# Designing a minibinder for a kinesin light chain

The target is a kinesin light chain from Cryptomonas curvata.

Target sequence: MNIGNVLQAQGDYENALVHFQKALEINLQCLSPHHASVATTEMNIGNVLSAQGDYQNALVHLQRALEINIQCLGTSHASVASTKNNIGQVLRKQGRLSEAMEMYQQAEDVWKRSLGESHPCFALALGNIAKIHLLQGRLVEARKLLGRAKSIFERAVGQEHEYTKWTSAKLATVAI

Starting binder: METRQERFIRALDQVVAYKKANPDVESVSAEVDGVITIEYDESGLSFRVNPDADPDAISREEYDDFLALVQLYQNDPD

Co-folded model of the target and the binder:
């Protein structure tokens, strides 16, 4: 019936990719290639490819989304930060930590100015920067950023949200 | 005194939870304040301003905020 329309965890990546690729085809037929919904679809394809471990193709799609978002919305728009954050995540998974840090810091700057320091997207950037610090053995810096991110997530999305739990768990590993 | 942002976040949580609990439905949606519709379908999680809403019912700052929140919900922490 319609169970195949539900995007689920890792076991459904092939179905998710098929649905997003079809949505991209429809968007390109009906909309200009610079339309913001094309950028959202490119980000979704990139995220699925990253989850499959296809980091090179993930970056191709995420770079396309970045170009469209800059062109349609400008370099200071929150969606540009979202795309840069996702590029940073793929770079981190590839072990390209300096490049990932640069992307996360750019996302942090854009989200700070566009959404403010109380927004959960800004907290996500802090958490991702902290992940790079953890990987490089900078535990004091990581602890500071994780504490700040946890406080923001708790207030913005509550204690049971996946991001709040994630920052709490990471913070506990550093405090020990 | 719940803000519109808090109502939007709650609606996001409800839509995601419902879709997960009912994987056989084609789409799930929720309205916020009669002006915004959140939708989770085969294209993923998104929102729109309702076509019959007052064009001034949502500010540019609110729209950008809500778009960022939807994009946040599309990511998984690792």
């Amino acid at each position: 019936m319609n169970i195949g329309n539900v995007l689920q965890a890792q076991g459904d990546y092939e179905n998710a990719l098929v649905h997003f690729q079809k949505a991209l085809e429809i968007n390109l037929q009906c909309l200009s290639p610079h339309h913001a919904s094309v950028a959202t679809t490119e980000m979704n394809i990139g995220n699925v490819l990253s989850a499959q471990g296809d980091y090179q193709n993930a970056l191709v799609h995420l770079q396309r989304a970045l170009e469209i978002n800059i062109q349609c919305l400008g370099t200071s728009h929150a969606s540009v930060a979202s795309t840069k954050n996702n590029i940073g995540q793929v770079l981190r998974k590839q072990g390209r930590l300096s490049e990932a840090m640069e992307m996360y810091q750019q996302a942090e700057d854009v989200w700070k100015r566009s959404l403010g320091e109380s927004h959960p997207c800004f907290a996500l950037a802090l958490g991702n920067i902290a992940k790079i610090h953890l990987l490089q053995g900078r535990l004091v810096e990581a602890r500071k950023l994780l504490g700040r991110a946890k406080s923001i997530f708790e207030r913005a999305v509550g204690q049971e949200h996946e991001y709040t739990k994630w920052t709490s768990a990471k913070l506990a590993t550093v405090a020990i | 005194m719940e803000t519109r942002q808090e109502r939007f976040i709650r609606a996001l949580d409800q839509v995601v939870a419902y879709k997960k609990a009912n994987p056989d439905v084609e789409s799930v949606s929720a309205e916020v304040d009669g002006v915004i519709t959140i939708e989770y379908d085969e294209s993923g999680l998104s929102f729109r301003v309702n076509p019959d809403a007052d064009p001034d019912a949502i500010s540019r700052e609110e729209y950008d905020d809500f778009l960022a929140l939807v994009q946040l919900y599309q990511n998984d922490p690792d």

Every structure and outcome here is a computer prediction, untested by experiment.

## 1. V16L and Q71E

We begin with V16L and Q71E, and predicted affinity falls. Binder position 16, in the first helix, makes no lasting contact as valine or leucine. In the second helix, Gln71 hydrogen-bonds to the target's Ser79 and Ser82, while Glu71 keeps only Ser82. That loss may matter, but the binder also shifts, so we cannot assign blame. The starting binder remains our working design.

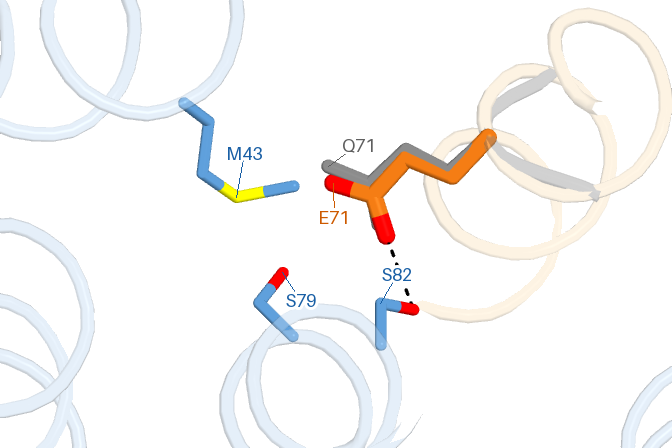
Q71E near target Met43, Ser79 and Ser82, with the old binder laid onto the new pose, the old side chain gray, the new one orange and target residues blue. Here and below, any dashes link polar atoms that lie close in one sampled model; the description keeps to bonds found in a majority of the models.

## 2. Y40L and Q71E

Pair Q71E with Y40L, and predicted affinity is essentially unchanged. This time the binder's Glu71 bonds to both Ser79 and Ser82 of the target and rests against Met43. On the binder's second strand, Tyr40 only grazes target Leu7, whereas Leu40 meets Ile3 in a shifted pose. The added contacts bring no net benefit, and we keep neither mutation.

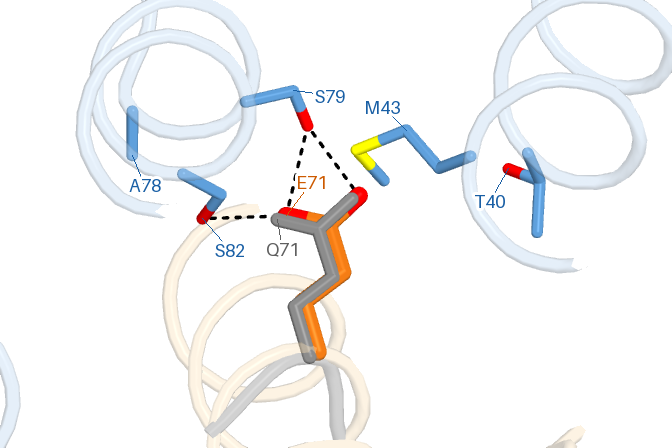
Q71E with target Thr40, Met43, Ala78, Ser79 and Ser82.

## 3. Q71E and D76P

Q71E with D76P is computed to be favorable. Glu71 again engages the target's serines, whose hydroxyls suit a carboxylate, and Met43. In the binder's tail, Asp76 hardly reaches target Tyr163, but Pro76 lies against it and may stiffen the loop. As the pose adjusts, binder Asp13 gains a hydrogen bond to target His161. The credit belongs to the pair, and this becomes the working design.

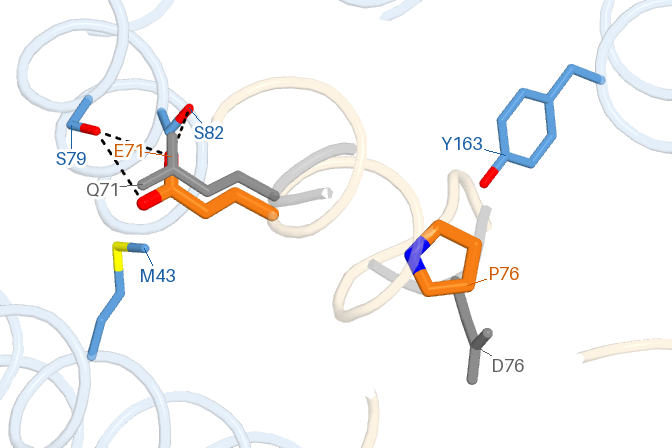
Q71E and D76P with target Met43, Ser79, Ser82 and Tyr163.

## 4. N22Q and L72D

Next come N22Q and L72D, and predicted affinity falls sharply. The binder can no longer be placed reliably. Its loop residue Asn22 has no stable contact to lose, but Leu72, in the second helix, nestles among the target's Pro120, Cys121, Leu124 and Tyr163. Putting a charge into that greasy patch is the likelier problem.

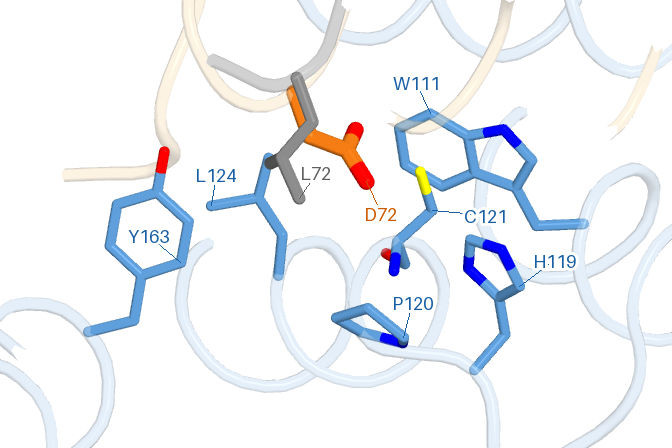
L72D laid onto the earlier design's pose, with target Trp111, His119, Pro120, Cys121, Leu124 and Tyr163.

## 5. Y73W and N75D

Y73W and N75D together are predicted to be very harmful. The binder's Tyr73 hydrogen-bonds to target His161 and leans on Tyr163; tryptophan loses both interactions, lying against Val157 and His161. In the tail, Asn75 hydrogen-bonds to target Asn86 and Gln89, while aspartate, which lacks the amide's donor group, makes only faint contact. Either change could be costly.

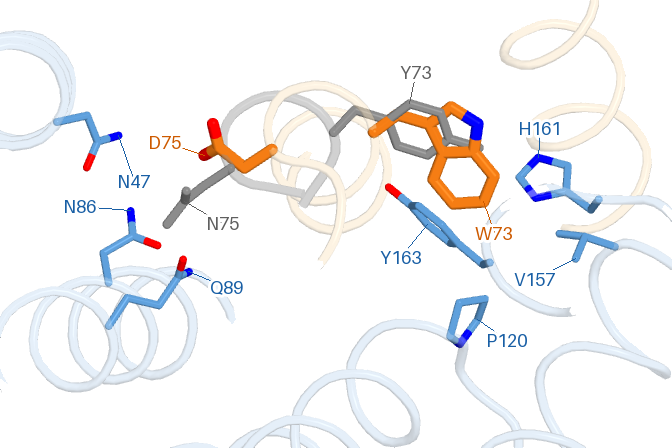
Y73W and N75D with target Asn47, Asn86, Gln89, Pro120, Val157, His161 and Tyr163.

## 6. Y73H

Y73H alone is predicted to diminish binding. Histidine only brushes the target's His161 and Tyr163, so its smaller, more polar ring probably fills this space poorly. The pose moves too, and binder Asp78 loses its salt bridge to target Lys93.

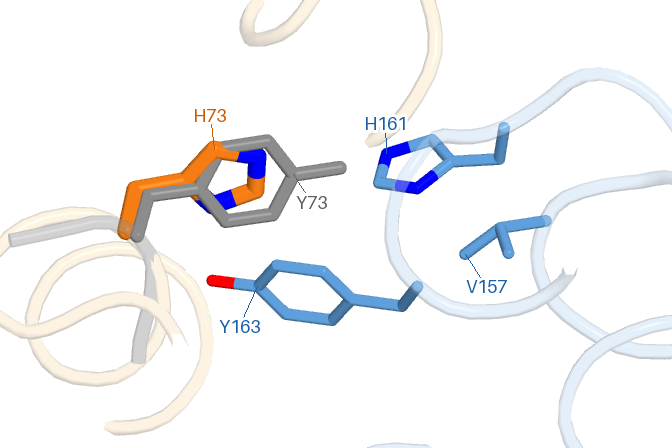
Y73H with target Val157, His161 and Tyr163.

## 7. D64S and Q74L

D64S and Q74L, both in the second helix, bring a large predicted loss. The binder's Asp64 hydrogen-bonds to target His77; serine stays in contact but drops the bond. Position 74 just skims target Asn44 as glutamine or leucine. The missing bond is a plausible cause, though leucine may also dislike its polar surroundings.

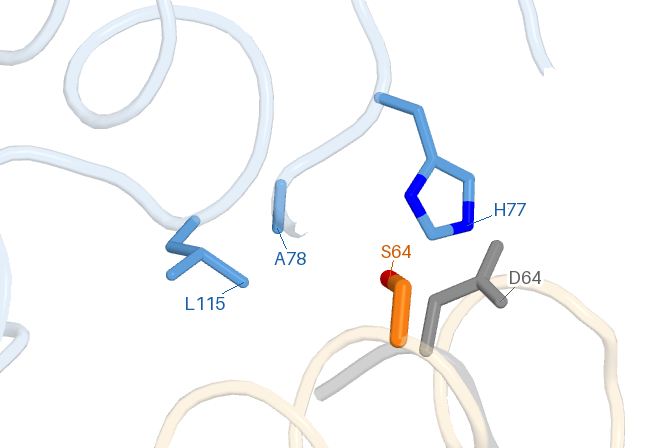
D64S with target His77, Ala78 and Leu115.

## 8. D24E and V28I

D24E and V28I are predicted to be harmless, though no help. These conservative mutations sit in a binder loop and the first strand, and neither position holds on to the target before or after. The working design stands.

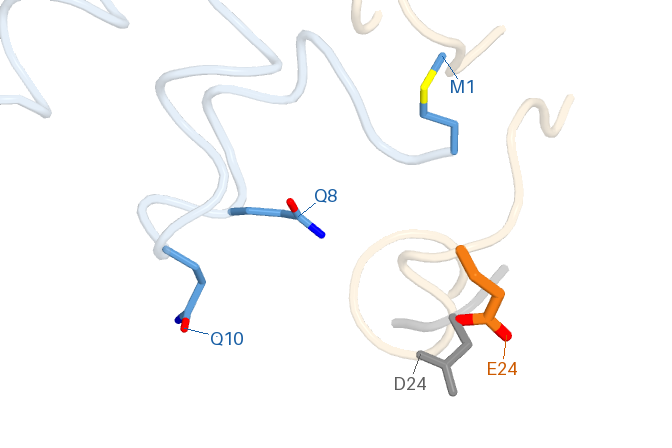
D24E with target Met1, Gln8 and Gln10.

## 9. V25L and I38L

V25L and I38L look just as mild, yet are computed to be unfavorable. Neither binder position, one in a loop and one in the second strand, has a persistent target contact in either design. The pose shifts, but the contacts do not explain the result.

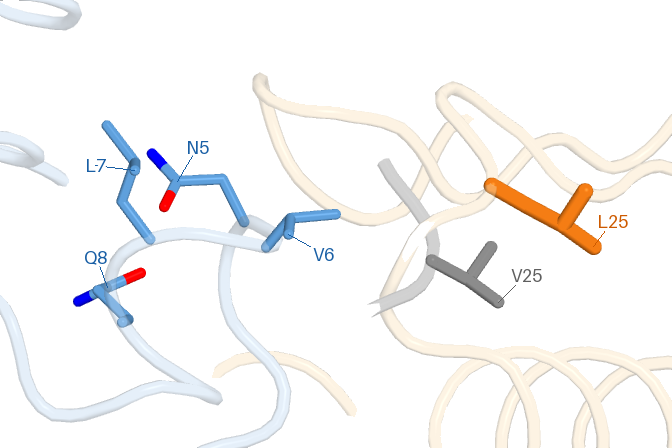
V25L with target Asn5, Val6, Leu7 and Gln8.

## 10. S29H and L72Y

With S29H and L72Y, predicted affinity falls steeply, and no trustworthy pose emerges. The binder's Ser29, on the first strand, has no regular partner on the target. Suspicion therefore falls on position 72, where tyrosine may be too bulky and polar for the pocket that holds leucine.

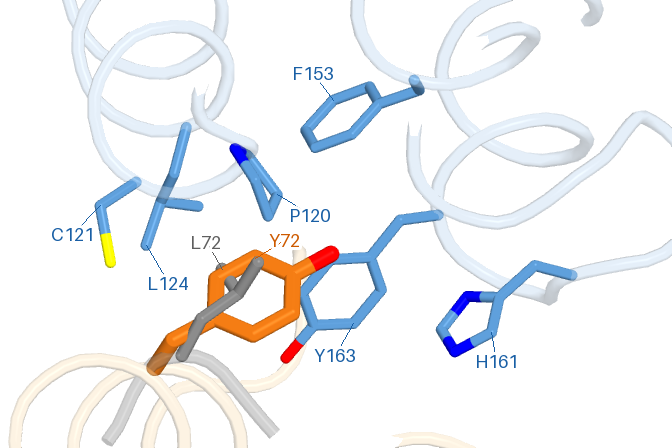
L72Y with target Pro120, Cys121, Leu124, Phe153, His161 and Tyr163.

## 11. V16L and K20R

Now V16L returns with K20R, and the pair is predicted to boost binding. Both lie in the binder's first helix, where Leu16 again finds no lasting contact. Lys20 scarcely reaches target Glu162, but arginine, with its broad charged tip, forms a salt bridge there. Binder Glu42 also settles against target His19. The bridge is an appealing explanation, although the mutations arrive together. Both join the working design.

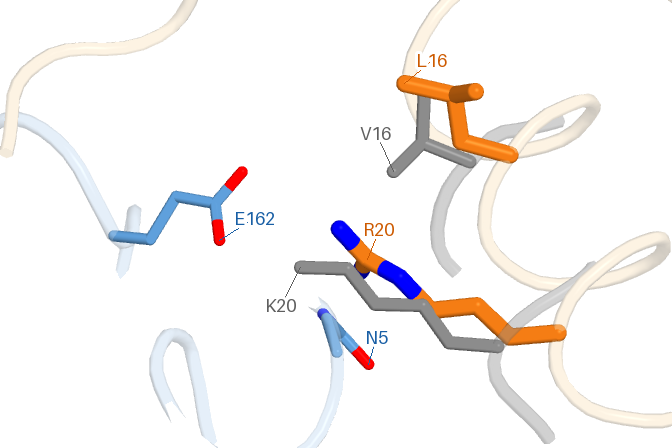
K20R and V16L with target Asn5 and Glu162.

## 12. D13S and L72I

D13S and L72I are computed to be strongly unfavorable. In the binder's first helix, Ser13 preserves the hydrogen bond to target His161 but gives up the charge. Ile72 stays in its pocket, trading target Pro120 for Trp111, and binder Asp78 loses a hydrogen bond to target Gln89. These changes hardly account for so large a drop. Perhaps isoleucine's branching near the backbone suits the helix or pocket poorly.

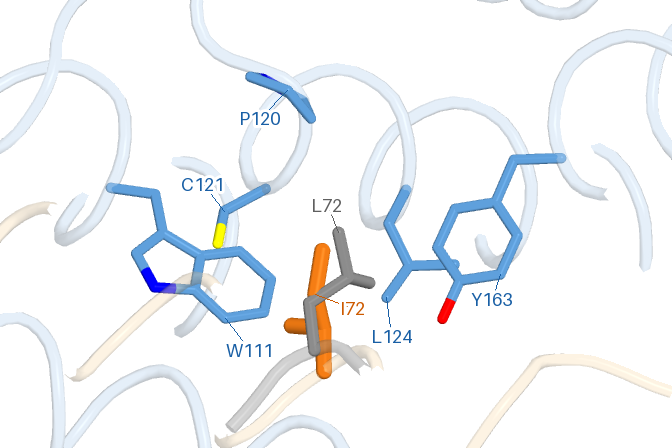
L72I with target Trp111, Pro120, Cys121, Leu124 and Tyr163.

## 13. R20H

R20H by itself gives a predicted loss. Histidine, shorter and mostly uncharged, abandons the salt bridge to target Glu162 and touches Met1 instead. This supports the inference that the binder's Arg20 contributes through that bridge.

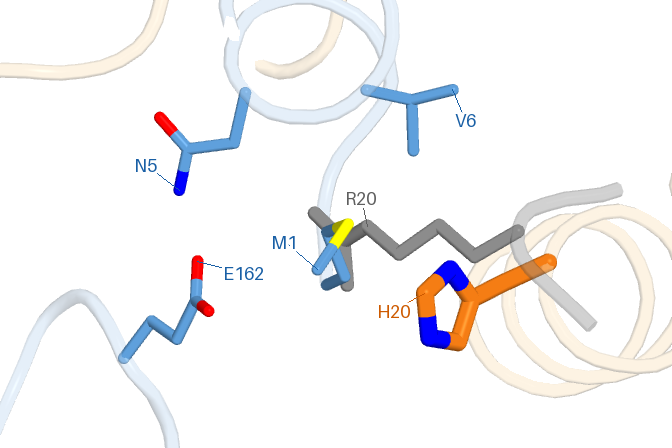
R20H with target Met1, Asn5, Val6 and Glu162.

## 14. Y73F

Y73F is predicted to be neutral. Phenylalanine gives up the hydrogen bond to target His161 but sits against both His161 and Tyr163. Set beside the histidine result, this suggests that the ring's fit matters more than the hydroxyl. We keep tyrosine.

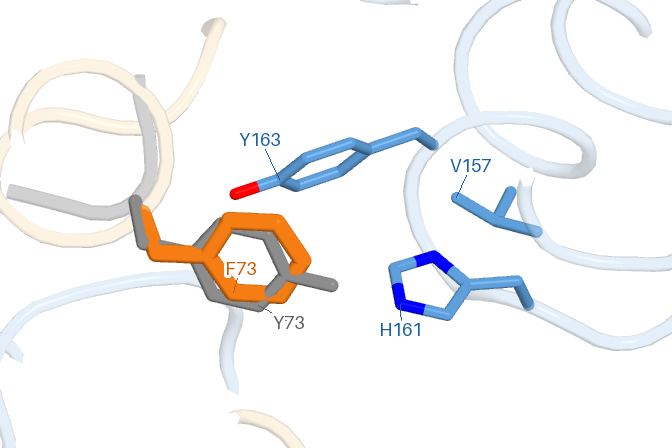
Y73F with target Val157, His161 and Tyr163.

## 15. Q74R

With Q74R, predicted affinity rises. The binder's Gln74 lightly touches target Asn44 and Asn47; arginine does the same and also grazes Thr40. Meanwhile, binder Glu71 slips off target Met43. A long, polar side chain may suit this polar rim, but the contacts offer no clear explanation. Arg74 enters the working design.

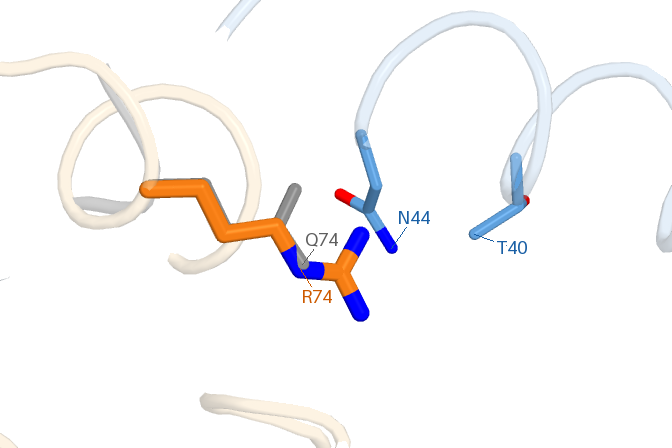
Q74R with target Thr40 and Asn44.

## 16. L16Y and D78A

L16Y with D78A is predicted to diminish binding greatly. The binder's Tyr16 gains only a glancing contact with target Glu162. At the binder's very end, Asp78 forms salt bridges with target Arg92, Lys93 and Lys131, while alanine manages only backbone hydrogen bonds, to Lys131 and Trp166. Losing the acidic side chain in this basic cluster is the probable cause, so we discard the pair.

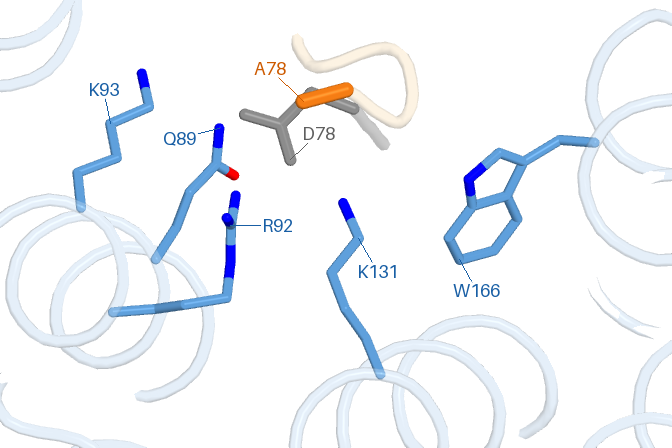
D78A with target Gln89, Arg92, Lys93, Lys131 and Trp166.

## What this target wants

The best design is number 15, carrying V16L, K20R, Q71E, Q74R and D76P. Its interface is modelled with confidence, and it is predicted to bind far better than the starting binder.

Final binder: METRQERFIRALDQVLAYKRANPDVESVSAEVDGVITIEYDESGLSFRVNPDADPDAISREEYDDFLALVELYRNPPD

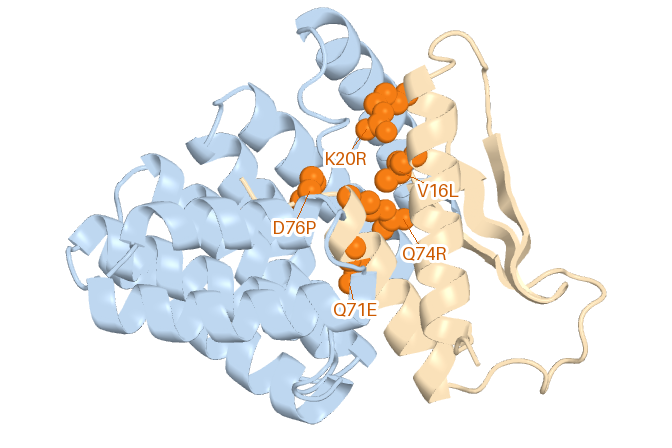
The final complex, with the target pale blue, the binder pale orange and side chains that differ from the start as orange spheres.

The predictions favor an interface carried by the binder's second helix and tail. At its center, they favor Leu72 in the pocket of target Pro120, Cys121, Leu124 and Tyr163. Beside it, position 73 suits tyrosine or phenylalanine, and binder Pro77 rests on target Leu124, Tyr163 and Trp166.

Around that core, they favor matched polar partners: binder Asp64 for target His77, Glu71 for Ser79 and Ser82, Asn75 for Asn86 and Gln89, and Asp78 for Arg92, Lys93 and Lys131. From the first helix, binder Asp13 reaches target His161 and Arg20 reaches Glu162. Arginine is also preferred at binder position 74, for unclear reasons.

The predictions argue against histidine at binder position 20 or 73. They also caution against aspartate, tyrosine or even isoleucine at 72, and against disturbing Asp64, Asn75 or Asp78, although that evidence comes entirely from paired mutations.